Tuning a minibinder against a Clostridia DUF4258 domain-containing protein

Target sequence: MNDFDIKMIKKLILKGQWLLSEHALDKLLERNLRIVDVLTSILNGEILEDYPDDPRGHSCLILGKKDNKYIHTVCGFQNKSLVIITSYIPELPKWIDERTRGGKYHE

Starting binder, 91 residues: MTAEERKELLDRLEELVRISESDYRRALREGDRESLREFRRTLRELGVLLTEFAKAVGGEDATEEDERELYRVMAKRYSLKRKYEELRRRR

A model of the two together, with the target as the first chain:
Amino acid sequence: MNDFDIKMIKKLILKGQWLLSEHALDKLLERNLRIVDVLTSILNGEILEDYPDDPRGHSCLILGKKDNKYIHTVCGFQNKSLVIITSYIPELPKWIDERTRGGKYHE
Amino acid sequence: MTAEERKELLDRLEELVRISESDYRRALREGDRESLREFRRTLRELGVLLTEFAKAVGGEDATEEDERELYRVMAKRYSLKRKYEELRRRR
Repeated sequence: MNDFDIKMIKKLILKGQWLLSEHALDKLLERNLRIVDVLTSILNGEILEDYPDDPRGHSCLILGKKDNKYIHTVCGFQNKSLVIITSYIPELPKWIDERTRGGKYHE
Repeated sequence: MTAEERKELLDRLEELVRISESDYRRALREGDRESLREFRRTLRELGVLLTEFAKAVGGEDATEEDERELYRVMAKRYSLKRKYEELRRRR
């Protein structure tokens, strides 16, 4: 298990060691999220959930903020780079608020 | 940051992309640790500069064209990073 550390995640971004696939970027554009909003939200963010069993590899959910918008970002690591897998604004019904999953998505 | 400063940053980014592409071709041709290490180094420099450009596009009166150029460089960098990883695995 790789231990995710929000300080290390922020350091990787500042060092330019982050990646976003073309597919992930296309999804951001569809959601009207800019990469700068995502990066900024991570830099002021915190780890909200951990996903050690993600089929794409160990990942985590980061809760951050840009311009009064809460932004969720799922990140993993590959070859010492942060991989931004997806990002979105938390909304009903999956999320009651920025930290709390809706009833049918909790454990 | 002014529009002129953003353009200069983009020009520097495009130069680093071309250098990274050249580093890839050299690493593919030479197949040695030094060329691969140099390719990695320039990709890291590209990442730092791309992060600065992303901040500039997000914090000022950036245009839709500025955002399109950001996307384009991000895609090129992603492709180059995958090429680096493929070459690294062969070592």

The target is a DUF4258 domain-containing protein from Clostridia. Its site combines a loop bearing W18, L19 and L20 with nonpolar helix residues such as L25, L29, I35 and V36, and includes the charged E22, D26 and R34. The binder meets it with its second and third helices. All structures and binding outcomes here are predicted by computation, not measured in a laboratory.

1. What happens with A to V at position 54, in the binder's second helix? Result: The substitution is computed to be highly favorable and is carried forward. Alanine only grazes target V36 and L39, whereas valine rests against target W18, I35 and V36. Its two extra methyl groups probably fill space on this nonpolar patch, outweighing a lost contact between binder V48 and target K15.

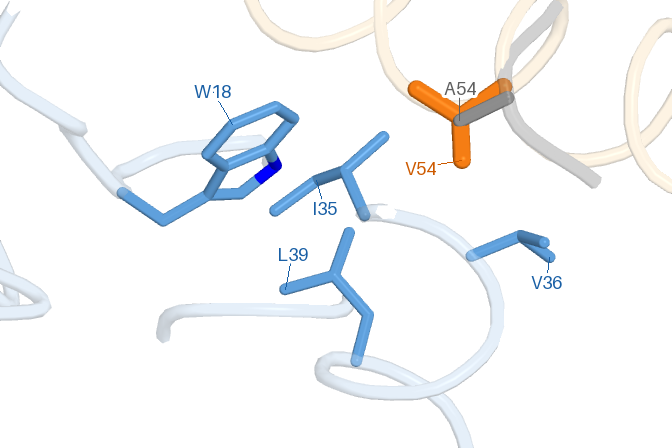
A to V at position 54, with the old side chain gray, the new one orange, and target W18, I35, V36 and L39 blue. In every panel, a dashed line is a polar contact in that particular model; some don't hold up in repeat predictions, and the text doesn't count them.

2. How does G to A at position 58, a turn further along, fare? Result: This candidate is inferior by the score, so glycine stays. Glycine brushes target R34 and V36, and alanine makes similarly faint contact with target V36, T40 and K66. Binder M74 trades target L20 for L25, and binder V54 loses target W18 and I35, suggesting that the added methyl disturbs nearby packing in this setting.

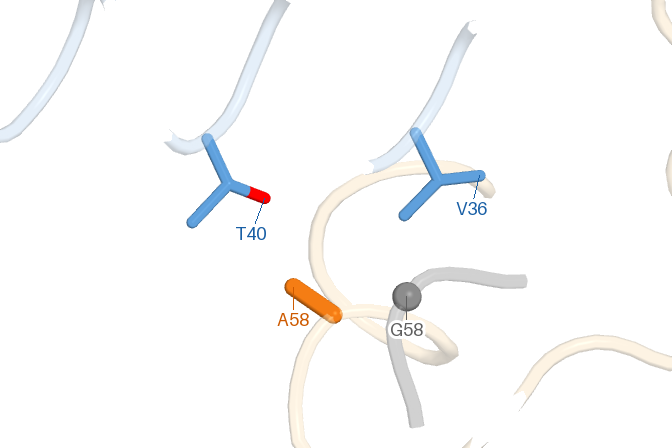
G to A at position 58, beside target V36 and T40.

3. What about T to V at position 51 in the second helix, with R to A at position 88 in the third? Result: The pair is computed to be favorable, and both are kept. Position 51 exchanges a hydrogen bond to target W18 for nonpolar contact with I13 and W18, while position 88 gives up its hydrogen bond to target N79. The pose shifts: binder R44 meets target G16 and Q17, the backbone of binder G47 bonds to target W18, and binder V54 leaves target W18 and I35. Valine plausibly suits these greasy neighbors, but neither substitution is tested alone.

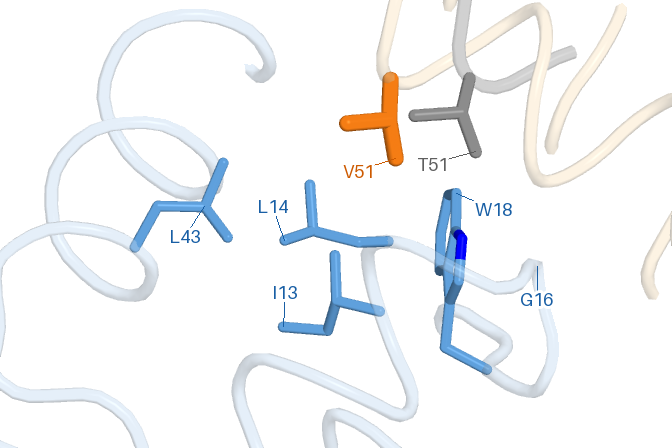
T to V at position 51, among target I13, L14, G16, W18 and L43.

4. On this new background, what does G to A at position 58 do? Result: Now it is superior by the score and joins the best design so far. Glycine skims target K66, and alanine also lightly touches target V36 and T40. Binder G59 loses a backbone hydrogen bond to target R34, and binder D61 replaces E60 near the like-charged target D67. These contacts do not explain the gain, but the reversal shows that a substitution's effect depends on its surroundings.

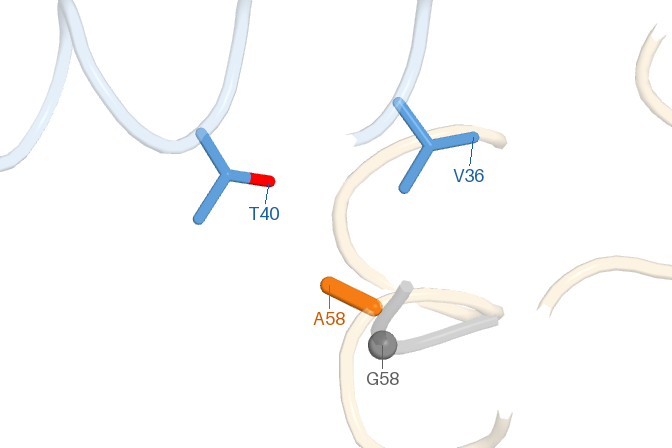
G to A at position 58, with target V36 and T40.

5. How does the third helix take E to F at position 85? Result: The change is computed to be strongly unfavorable and is dropped. Glutamate hydrogen-bonds to target N79, while phenylalanine finds no lasting partner and the binder adopts a different pose. A large nonpolar ring seems poorly suited to this polar contact.

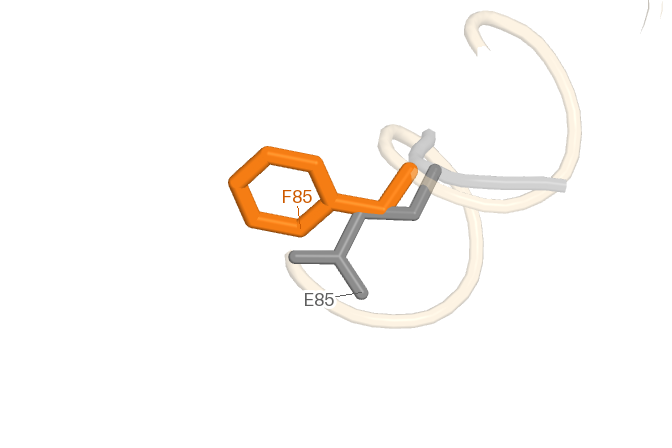
E to F at position 85, with no target residue near enough to draw.

6. Does R to K at position 82, also in the third helix, matter? Result: The candidate is about level by the score, and arginine stays. Arginine forms a salt bridge with target E22, whereas lysine has no stable target contact. That bridge apparently adds little to predicted binding.

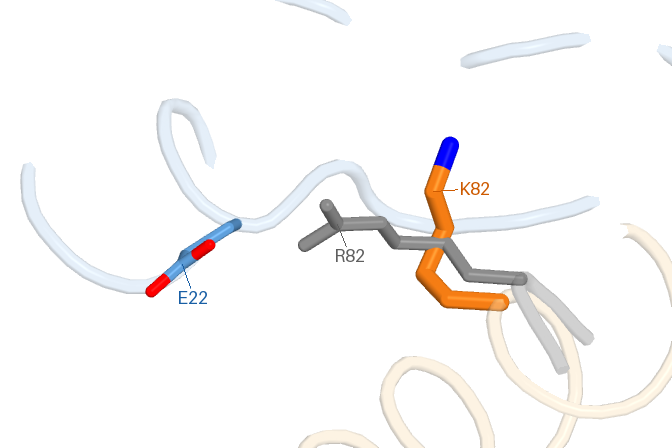
R to K at position 82, near target E22.

7. What follows from combining V to A at position 54, D to T at loop position 61, E to D at position 67 and R to E at position 77? Result: By the score this set is far inferior, and it is discarded. No reliable pose emerges, so only the old contacts can be read. Binder V54 lies against target V36 and L39, and binder D61 pairs with target R34. From the third helix, E67 bonds to the target backbone at I35 and V36, and R77 at G16 and W18. Shortened side chains or altered charges could each be responsible.

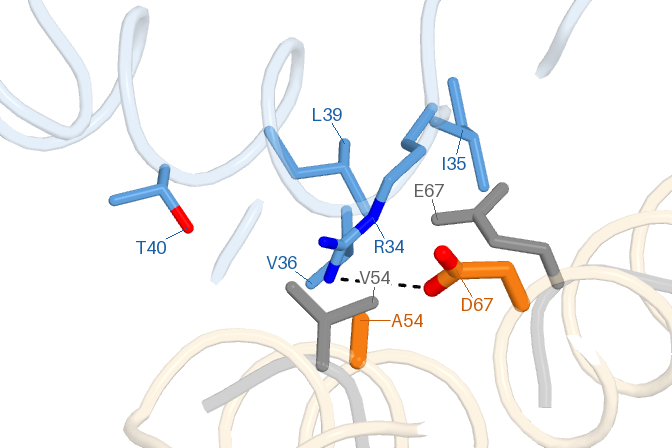
E to D at position 67 and V to A at position 54, with target R34, I35, V36, L39 and T40.

8. What follows from L to V at position 50 in the second helix, plus M to V at position 74, S to R at position 79 and R to K at position 82 in the third? Result: Together they are computed to be favorable, and all four carry forward. Position 50 stays against target W18. Binder V74 keeps methionine's contacts with target W18, L20 and I35 and adds L25. Where serine had no steady partner, binder R79 takes over the salt bridge to target E22 from position 82, whose lysine just grazes target Q78. Binder Y71 also gains a hydrogen bond to target D26. Snugger packing and a relocated charge may both help, though their shares cannot be separated.

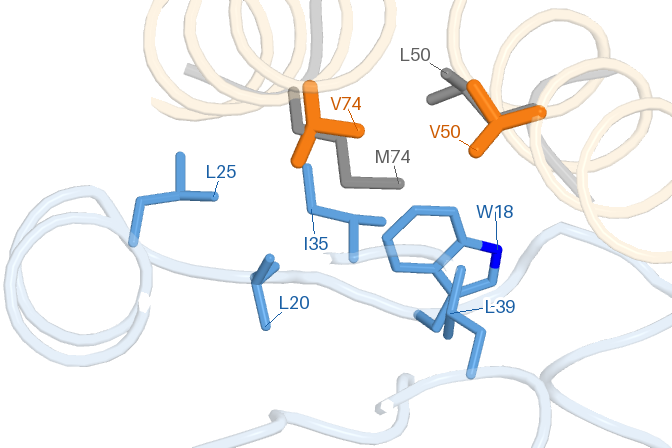
M to V at position 74 and L to V at position 50, with target W18, L20, L25, I35 and L39.

9. What is the effect of R to Y at position 77? Result: It is far inferior by the score, so arginine remains. Arginine hydrogen-bonds to the target backbone at G16 and W18, and with tyrosine the binder cannot be placed with confidence. A rigid ring with one hydroxyl probably cannot replace a flexible side chain that offers several donors to backbone carbonyls.

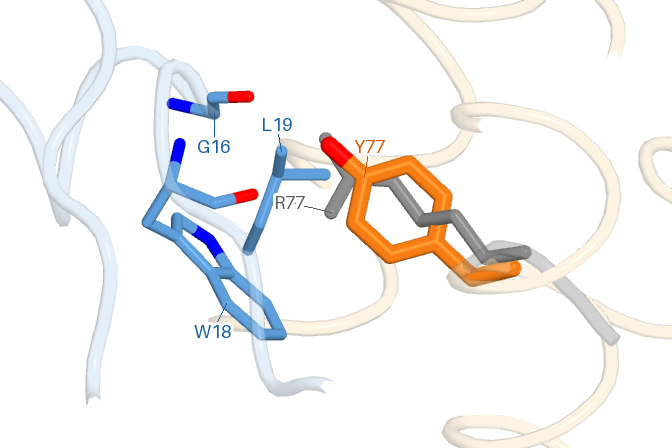
R to Y at position 77, beside target G16, W18 and L19.

10. How do V to F at position 57, in the second helix, and R to G at position 79 fare together? Result: They are computed to be very unfavorable, and neither is kept. Position 57 loses its contact with target V36, and position 79 its salt bridge with target E22. Binder Y71 also loses its bond to target D26, and binder V74 parts from target W18 and L25. The ring may be too bulky, or glycine may loosen the helix.

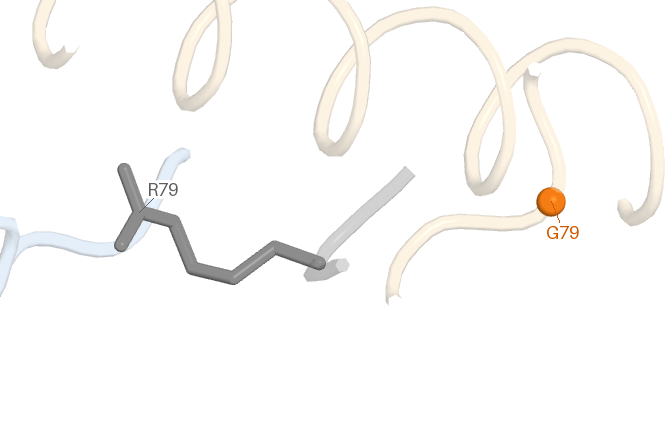
R to G at position 79, with no target residue within drawing range.

11. What does E to N at position 67 change? Result: The effect is computed to be roughly neutral, and glutamate is retained. Asparagine still lies against target R34 but loses both the packing and the backbone hydrogen bond with target I35. Neither those contacts nor the negative charge appears essential here.

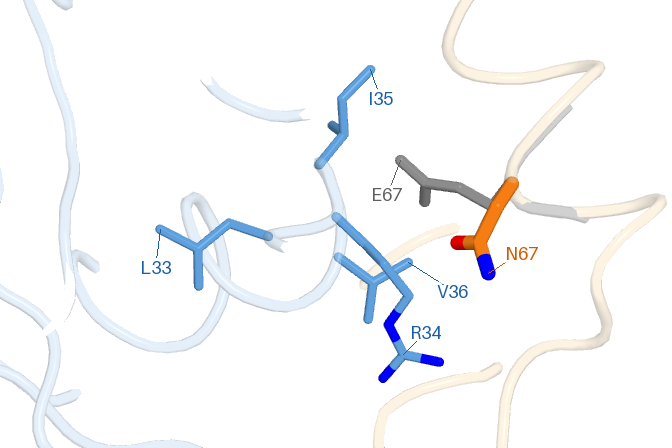
E to N at position 67, with target L33, R34, I35 and V36.

12. And K to Y at position 55, in the second helix? Result: By the score it about ties the best design so far, which keeps lysine. Lysine scarcely reaches target L14 and L43, while tyrosine settles against both. Binder D61 also comes near the like-charged target D67, which might offset the packing. Added contact does not guarantee better predicted binding.

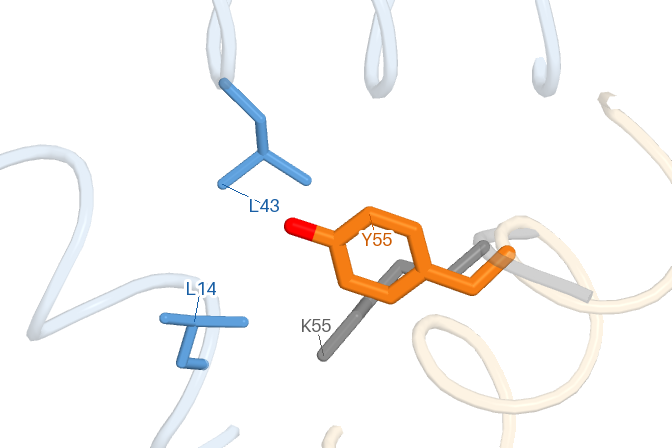
K to Y at position 55, beside target L14 and L43.

13. What comes of Y to L at position 71 with R to I at position 77, both in the third helix? Result: The candidate is inferior by the score and is set aside. Leucine keeps target L29 and adds I35, but gives up L25 and the hydrogen bond to D26. Isoleucine cannot make arginine's bonds to the target backbone and has no steady contact. Packing of binder R44 on target G16 and binder R79 on target E22 also goes. Candidate 9 makes position 77 a likely cause, though position 71 may contribute.

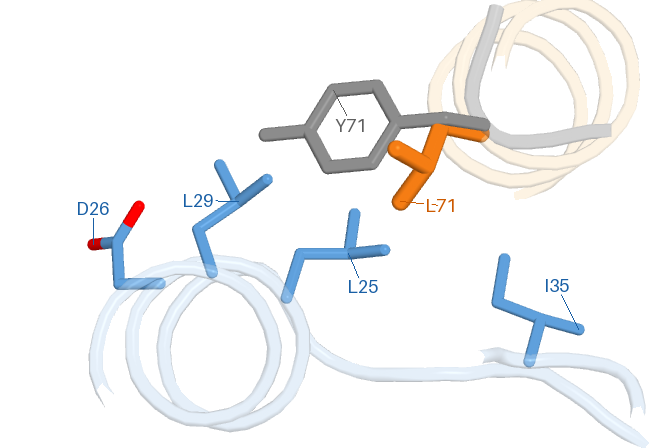
Y to L at position 71, with target L25, D26, L29 and I35.

14. What does the reversal K to R at position 82 do? Result: It is computed to be about neutral, so lysine stays. Lysine brushes target Q78, arginine holds no lasting contact, and binder A62 gains contact with target V36. As in candidate 6, the position seems indifferent between these two basic residues.

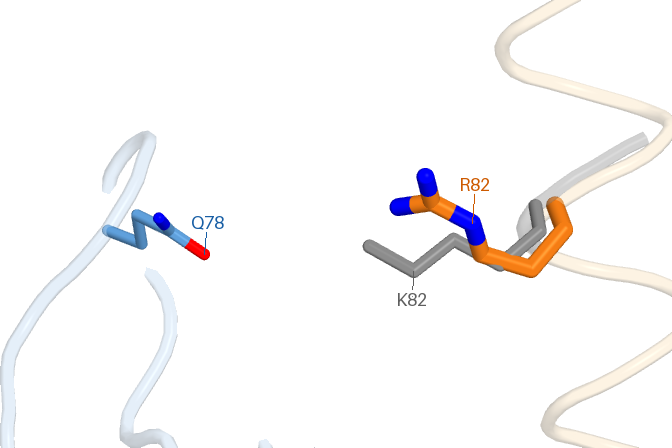
K to R at position 82, near target Q78.

15. How about A to D at loop position 62, with Y to S at position 78 in the third helix? Result: The pair is essentially even by the score and is not adopted. Position 62 loses its backbone hydrogen bond to target R34. Serine replaces tyrosine's packing against target L20 and S21 with a hydrogen bond to the L20 backbone. Nearby contacts rearrange: binder L70 and Y71 reach target I35, while Y71 releases target D26. Gains and losses may cancel.

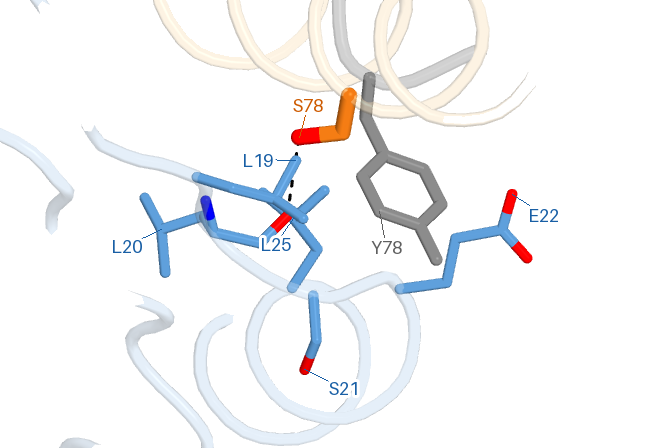
Y to S at position 78, among target L19, L20, S21, E22 and L25.

16. What happens with V to S at position 51, V to F at position 74, Y to K at position 78 and R to S at position 79? Result: This combination is computed to be strongly unfavorable and is left behind. In a different pose, the serines lose the contacts with target I13, W18 and E22. Binder F74 lies on target E22, L25 and D26, abandoning W18, L20 and I35, and binder K78 leaves target L20 and S21 for a salt bridge with D26. Lost nonpolar packing is a plausible cause, but no single substitution can be blamed.

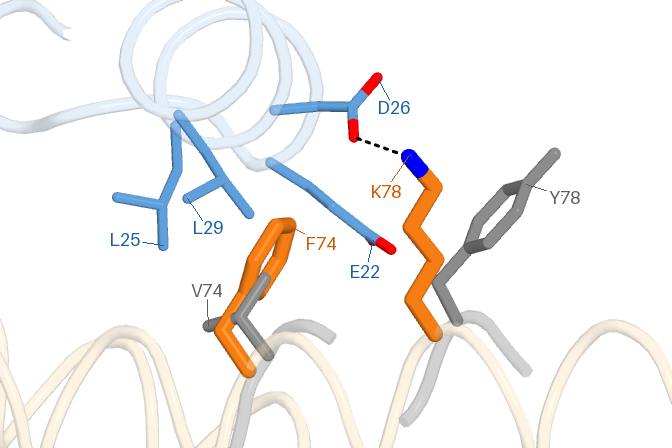
V to F at position 74 and Y to K at position 78, with target E22, L25, D26 and L29.

17. How does E to R at position 67 compare? Result: It is inferior by the score, and glutamate stays. Arginine touches target R34 but loses I35, which binder L70 picks up, and binder A62 loses its backbone bond to target R34. Since asparagine gives up the same I35 contacts without clear cost, the likelier problem is a long, positive side chain beside the target's own arginine.

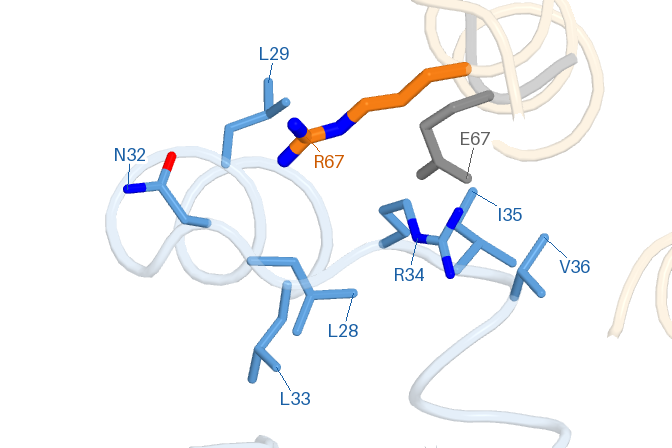
E to R at position 67, with target residues including L33, R34, I35 and V36.

The best design overall is candidate 8, far superior to the start by the score and with a confidently predicted interface. Its new residues are V50, V51, V54, A58, V74, R79, K82 and A88.

Final binder sequence: MTAEERKELLDRLEELVRISESDYRRALREGDRESLREFRRTLRELGVLVVEFVKAVAGEDATEEDERELYRVVAKRYRLKKKYEELARRR

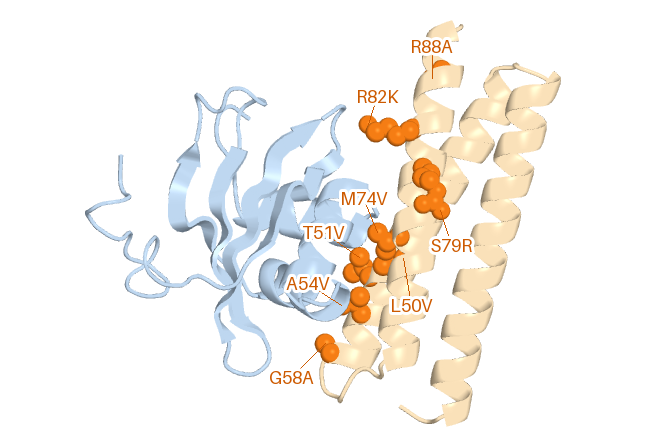
The whole final complex, with the target pale blue, the binder pale orange, and side chains that differ from the start as orange spheres.

For this target, the predictions favor compact nonpolar side chains at binder positions 50, 51, 54, 57 and 74, covering target I13, W18, L20, L25, I35, V36 and L39. Valine serves at all five, although only position 54 is tested alone. Around that core they favor binder R77 for bonding to the target backbone at G16 and W18 and, on evidence from combined substitutions, binder R79 facing target E22 and binder Y71 against target L25, D26 and L29.

Binder position 67 accepts glutamate or asparagine, positions 55 and 82 tolerate the alternatives tried, and alanine at 58 depends on context. The predictions disfavor replacing binder R77, placing arginine at 67 beside target R34, and putting phenylalanine at 85. Phenylalanine at 57 or 74 is also suspect, since each appears only in a strongly unfavorable combination.